Designing an antibody Fv against tail completion protein gp17

The target was tail completion protein gp17 from Bradyrhizobium: MKDLRPALRAFLLSDMAIASVVDGARVYPQRMPQGEAGASVVYTRVSGEGDYTMQGPSGFVRTRFQIDAWASTADAATVLANLIKDRLDGYRGVMGEDADAITVHGVFIAAEREDFDEAAKLHRSGRDYIIHHIEL

The starting Fv, numbered sequentially along each chain, was: VH: EVKLEESGAELVRPGASVTLSCAASGYTLTKYALHWVKQPPVGGLEWIGTLFAVFNVAAYNQNFKGRATLTADKSSSTAYMELRSLTSEDSAVYYCTRPRDRPPGQPSSMEMAYWGQGTSVTVSS VL: DIQMTQSPSSLSASLGGKVTITCQSSQDINGTLGWYQHKPGKGPRLLIHYASNLEPDIPSRFSGSGSGRDYSFSISNLEPEDTATYYCLQSYQFPLTFGAGTKLELK

Predicted starting complex, target first:
Amino acid sequence: MKDLRPALRAFLLSDMAIASVVDGARVYPQRMPQGEAGASVVYTRVSGEGDYTMQGPSGFVRTRFQIDAWASTADAATVLANLIKDRLDGYRGVMGEDADAITVHGVFIAAEREDFDEAAKLHRSGRDYIIHHIEL
Amino acid sequence: EVKLEESGAELVRPGASVTLSCAASGYTLTKYALHWVKQPPVGGLEWIGTLFAVFNVAAYNQNFKGRATLTADKSSSTAYMELRSLTSEDSAVYYCTRPRDRPPGQPSSMEMAYWGQGTSVTVSS
Amino acid sequence: DIQMTQSPSSLSASLGGKVTITCQSSQDINGTLGWYQHKPGKGPRLLIHYASNLEPDIPSRFSGSGSGRDYSFSISNLEPEDTATYYCLQSYQFPLTFGAGTKLELK
């Protein structure tokens, strides 16, 4: 299965509101860098399911991501999480650029979470997204 | 009902500063971006900048960077634009405007759906 | 920065007629374009979002189409109230940029 992470990151950063909030850069795979205090997005690939035919893979994939918004206040984390939701929820089209481009047939929300990390002094607001796509 | 109520007309001298206000009601100011737009007496509309109040972050048109400052007071649900070092070229009507509501499944956009009534600024020698 | 080339700069048309206004962006904006009506003494009004979707309460005689870099806006069955200046706006990326505007006059 093709790695959707470059496409997802590029897609999120191509949104003006998200890019402004994360200073064009604070969209991280798996973990924030230690000491990061700015509003940030963390995405983690949780699972992927490919579909198969008698002739091999059909190219249809369902990939689950945890996508978390982190910020210094709960309100800011919630707003960033909602910007991400507005970007992703129900999306159909091309995601990513050039060789990383993926055709997406739909995006659905599967779970939501909120908490506070005492060590980092940051609030989290996050959702799991199921991305239906085609690999070519 | 979403409403954006702007401050009244301003008459100012060249070199001075002005602060325009945009009072928001019918929605939570921190939930949406807020744009500022210039309408000169002659010529077309020009985007000045966009405020993301909850983050205290703004994006600016380069033509206004260093002269314009966008802020908000969350407790009064009021956004502000300070425009400094005024010249006659700054004589215009200034609008605050908010993006449309986005139904689930629609693409993201920053399209300007809700408009204030405009504030006229006249810079006279 | 994305430049929006709007044509024509002005139009004169008859009641009941049809007009078409175009905007071309300097790069692909993926349909992220709105059409606005601006009348003297009033604030601008969003008519069409995302290239082709009418806002609530906008008559169906207004229409928009296009993709990529090339966008069109039309008004059919022209009425006297349609006298205004019309703008396109790309909201694909900062800085947000308007077309230069098209002044429509009815005879």

All structures and changes in binding described here were predicted by computer, and none was measured in an experiment.

The first candidate carried heavy V54F + S108Q. Heavy V54 had rested against target D75, A76 and V79, and heavy S108 had hydrogen-bonded to the backbone of target D86. The modelled interaction got weaker, so the starting design stayed. Heavy F54 met the same residues, but the binder shifted, the hydrogen bond disappeared, and heavy F55 lost target A39. The ring may have been too bulky, though either swap could have been responsible.

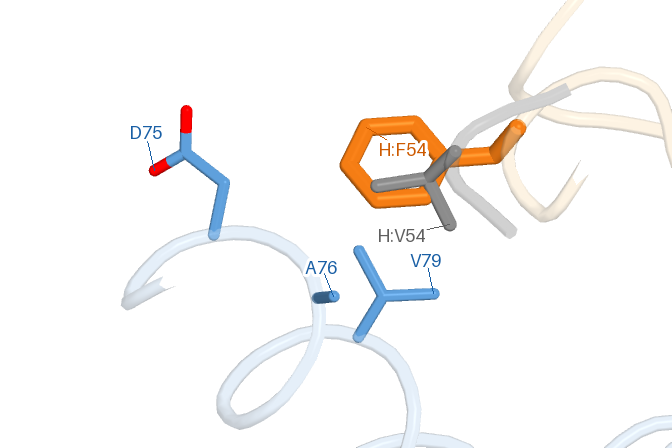
Heavy V54F beside target D75, A76 and V79, with the old side chain gray, the new one orange and target residues blue. These views use one predicted model apiece and draw its polar contacts as dashes; the discussion ignores those that don't recur across predictions.

Next came heavy K31Y, at a CDR-H1 lysine with no lasting target contact. This strengthened the modelled interaction and became the best design so far. The tyrosine lay against target V79, while heavy K74 gained a salt bridge to target D75 and heavy R102 a hydrogen bond to the backbone of target D86. An aromatic ring probably covered the nonpolar valine better than a flexible, charged lysine could.

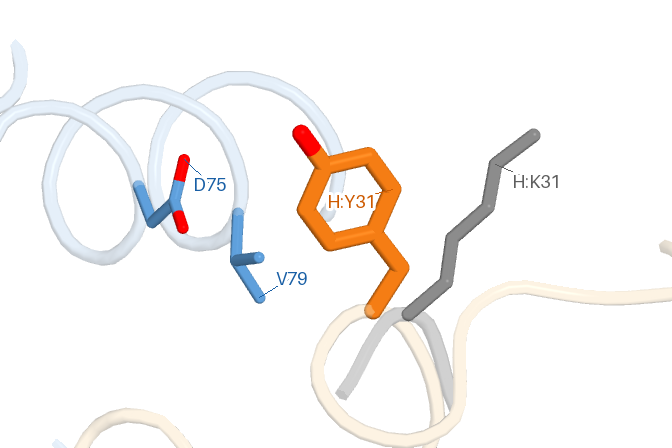
Heavy K31Y with target D75 and V79.

Heavy Y31R + V57F was then combined with light Y92F + L96V. Heavy Y31 had touched target V79 and heavy V57 target S20, while light L96 had pressed against target M16, which light Y92 only grazed. The modelled interaction became far weaker, and all four were dropped. In a shifted pose, heavy R31 took over the salt bridge to target D75 from heavy K74, heavy F57 stayed on target S20, and light F92 reached target Y91. Heavy R31 missed target V79 and light V96 missed target M16, so lost nonpolar contact may have outweighed the gains.

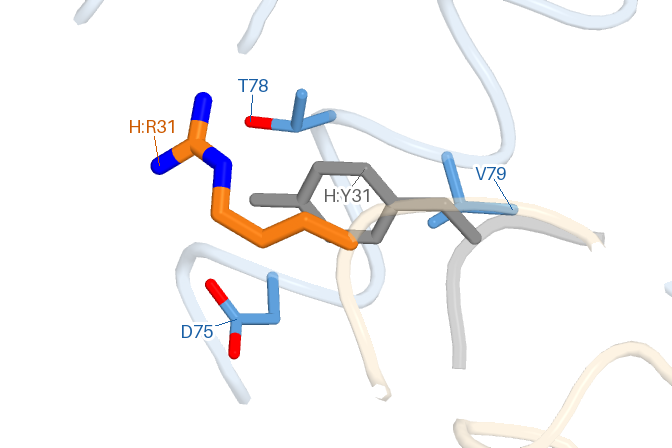
Heavy Y31R with target D75, T78 and V79.

Another candidate paired heavy A113L, at a CDR-H3 position off the interface, with light F94Y, at a CDR-L3 ring touching target M16. The modelled interaction grew stronger, and both swaps were kept. Light Y94 held that contact and added hydrogen bonds to target S20 and the backbone of target M16. Heavy L113 made no steady contact, so the new hydroxyl was a plausible explanation, though neither swap was tested alone.

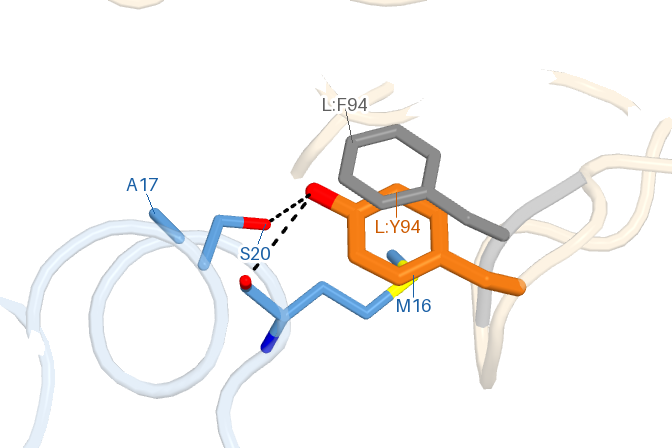
Light F94Y with target M16, A17 and S20.

Heavy P107G + S108R and light S91N + Y94D followed. The backbone of heavy P107 had hydrogen-bonded to target R87, and heavy S108 had skimmed target D15 and R87. Light S91 had brushed target M16, where light Y94 was anchored. A much weaker modelled interaction ruled this set out. Heavy R108 formed a salt bridge with target D15 but sat near the positive target R87. Heavy G107 and light D94 lacked the earlier hydrogen bonds, and light N91 lost contact. Repulsion and missing bonds could both have contributed.

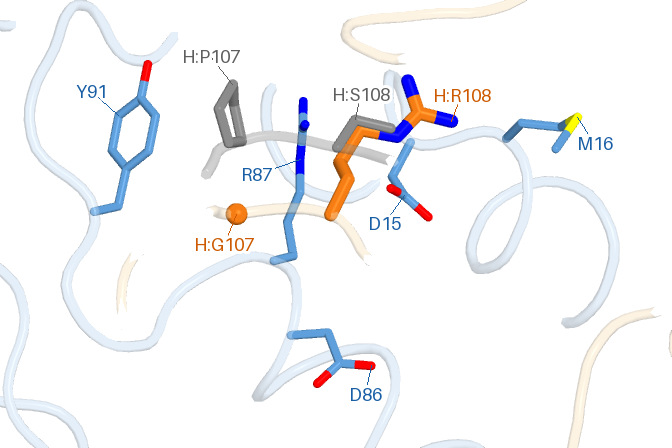
Heavy S108R + P107G with target D15, M16, D86, R87 and Y91.

Light Y94D was also tried alone, replacing the tyrosine bonded to target M16 and S20. The modelled interaction weakened, and tyrosine stayed. Aspartate still touched target M16 but made neither hydrogen bond, suggesting that a polar group here needed the reach of the ring.

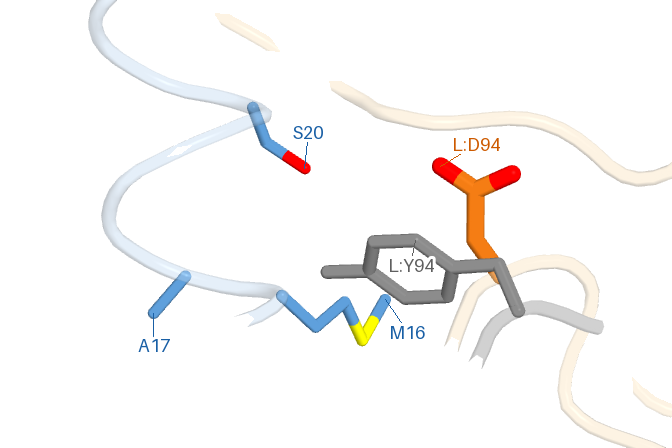
Light Y94D with target M16, A17 and S20.

The next candidate joined heavy T30A + Q106F to light S91T + L96F. The first three residues had made glancing contact with target V79, D86 and M16, respectively, and light L96 had sat against target M16. The modelled interaction weakened sharply, so none was kept. Heavy F106 still only grazed target D86, and heavy A30 and light T91 lost touch. Light F96 met target M16 while heavy M110 came away from it, perhaps reflecting crowding.

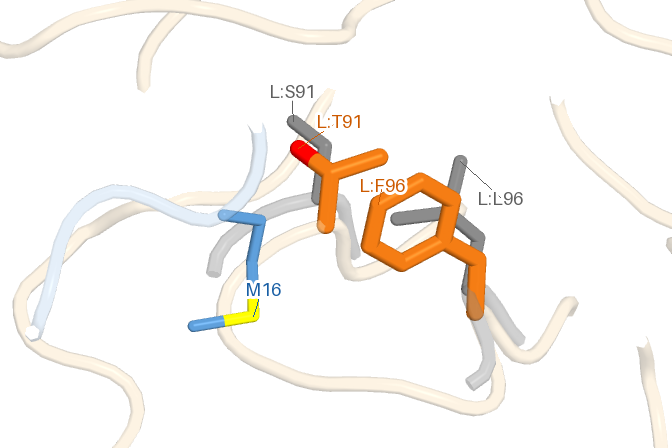
Light L96F + S91T with target M16.

Heavy M110L + E111A changed two CDR-H3 neighbours, a methionine against target M16 and a glutamate with no steady target partner. The pair gave a weaker modelled interaction and was discarded. Leucine kept the contact and alanine made none, so the contacts did not explain the loss.

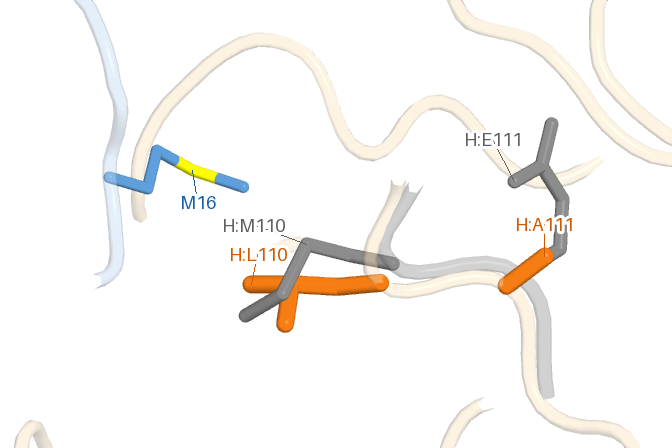
Heavy M110L + E111A with target M16.

Heavy S108G removed a side chain that had lightly touched target D15 and R87. The modelled interaction was essentially unchanged, and the best design so far kept its serine. Glycine made no steady contact, which suggested that the serine contributed little at this stage.

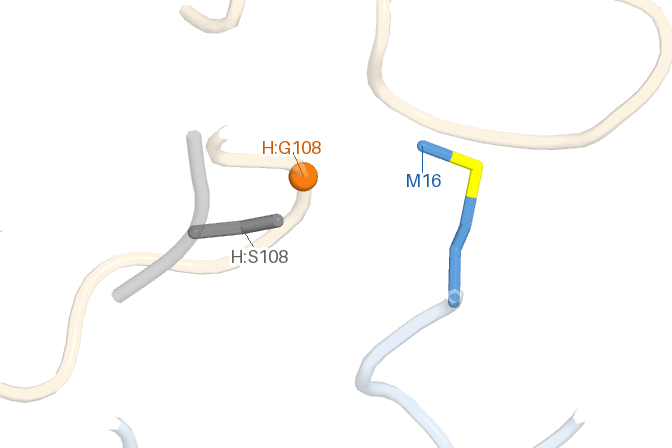
Heavy S108G near target M16, with the old binder laid onto the new pose.

Heavy A33F + V57F + P103I altered all three heavy CDRs. Of the old residues, only heavy V57 had a steady partner, target S20. The modelled interaction came out stronger, and all three swaps went forward. Heavy F33 covered target A17 and S20, heavy F57 stayed on target S20, and heavy I103 remained out of contact. Heavy F52 traded target A17 and S20 for target V79 and L83, and heavy Y31 hydrogen-bonded to target D75. Together the rings probably covered the target's helices more fully.

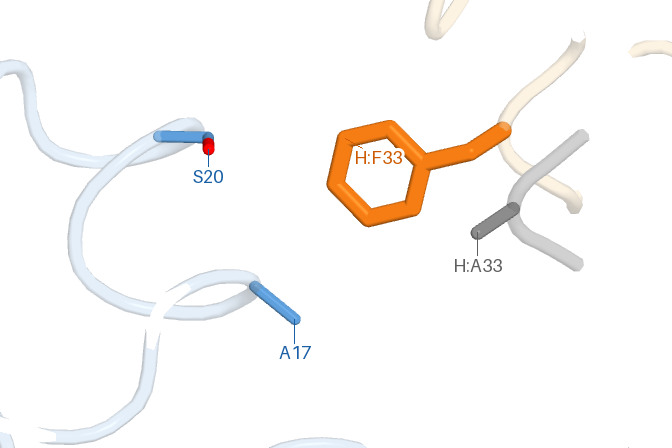
Heavy A33F with target A17 and S20.

In heavy F52Y + G105V, the old phenylalanine had nestled among target V21, V79 and L83, and the glycine had just reached target D86 and Y91. The modelled interaction was far weaker, and the pair was rejected. The binder could not be placed reliably, so its new contacts were unknown. A hydroxyl may have been costly among nonpolar side chains, or valine may have strained CDR-H3.

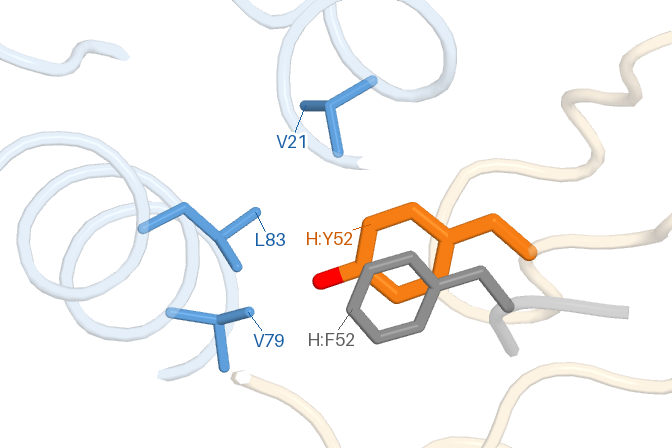
Heavy F52Y with target V21, V79 and L83.

Heavy N56G and light T32F replaced two residues without lasting target contacts. The modelled interaction held about level, and neither was adopted. Heavy R102 gained contact with target R87, but both new residues stayed off the target, which probably explained why little changed.

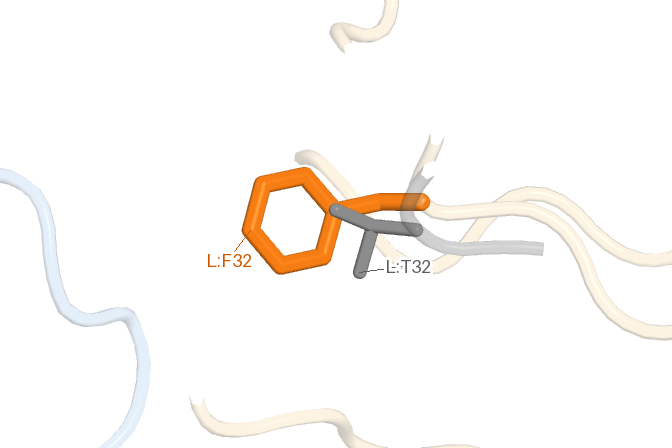
Light T32F, with no target residue close enough to draw.

Heavy R102A + M110L was then tried with light T32F + L96F. Heavy R102 had formed a salt bridge with target D15 and leaned on target D86. Heavy M110 and light L96 had touched target M16, while light T32 had no partner. The modelled interaction strengthened, making this the best design so far. Heavy L110, light F32 and light F96 all met target M16, and the leucine also reached target A17. Heavy A102 kept target D86 without the salt bridge, and heavy S108 gained a backbone hydrogen bond to target M16. Three of these swaps had appeared in candidates that brought no gain, so their value seemed to depend on their neighbours. Removing the arginine may have let the loop settle, but that swap was never isolated.

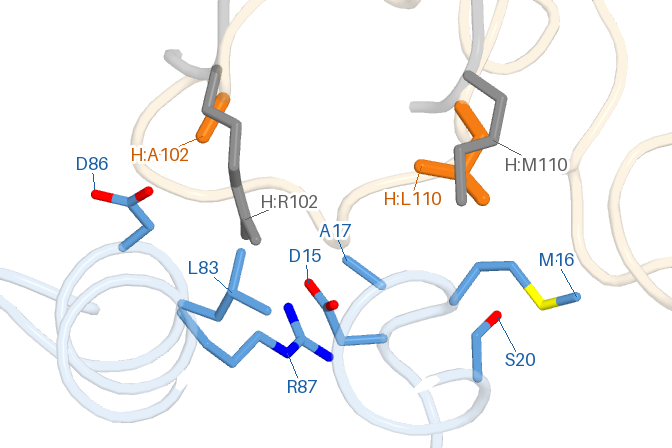
Heavy R102A + M110L with nearby target residues, including D15, M16, A17 and D86.

Heavy L110Y and light S91Y enlarged a leucine lying against target M16 and A17 and a serine grazing target M16. The modelled interaction got much weaker, and both were dropped. Heavy Y110 kept its contacts and hydrogen-bonded to the backbone of target A17, while light Y91 still only skimmed the target. However, heavy S108 lost its backbone bond to target M16, light F32 left that residue, and heavy F52 left target V79. Two added rings probably overfilled the site.

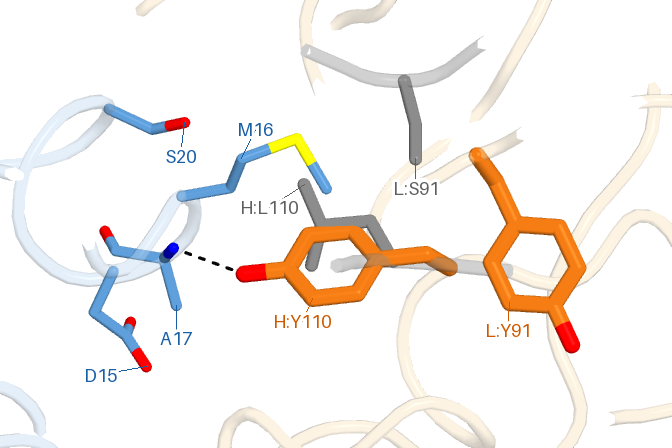
Heavy L110Y and light S91Y with target D15, M16, A17 and S20.

The best design overall carried heavy K31Y + A33F + V57F + R102A + P103I + M110L + A113L and light T32F + F94Y + L96F. Its interface was confidently predicted, and its modelled interaction was far stronger than at the start.

Its sequence was: VH: EVKLEESGAELVRPGASVTLSCAASGYTLTYYFLHWVKQPPVGGLEWIGTLFAVFNFAAYNQNFKGRATLTADKSSSTAYMELRSLTSEDSAVYYCTRPRDAIPGQPSSLEMLYWGQGTSVTVSS VL: DIQMTQSPSSLSASLGGKVTITCQSSQDINGFLGWYQHKPGKGPRLLIHYASNLEPDIPSRFSGSGSGRDYSFSISNLEPEDTATYYCLQSYQYPFTFGAGTKLELK

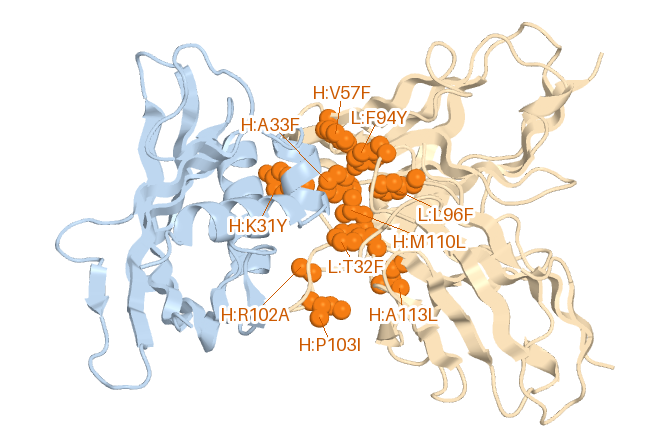
The whole final complex, with the target pale blue, the binder pale orange and side chains that differ from the start as orange spheres.

The predictions favored nonpolar cover over two neighbouring helical patches of the target. Around target M16, A17 and S20, this meant leucine at heavy 110 and aromatic rings at heavy 33 and 57 and light 32, 94 and 96. Around target V21, A76, V79, L80 and L83, it meant rings at heavy 31, 52 and 55, with a compact valine at heavy 54. Polar contacts completed the fit, joining heavy Y31 and K74 to target D75, light Y94 to target S20, and heavy S108 to target D15 and M16.

The predictions went against aspartate at light 94. They also disfavored combinations containing arginine at heavy 31 or 108, tyrosine at heavy 52, or rings at heavy 54, heavy 110 or light 91, although those swaps were never tested singly. Around target M16, they favored side chains that fitted as a group, and an extra hydrogen bond did not rescue a candidate whose surrounding contacts came apart.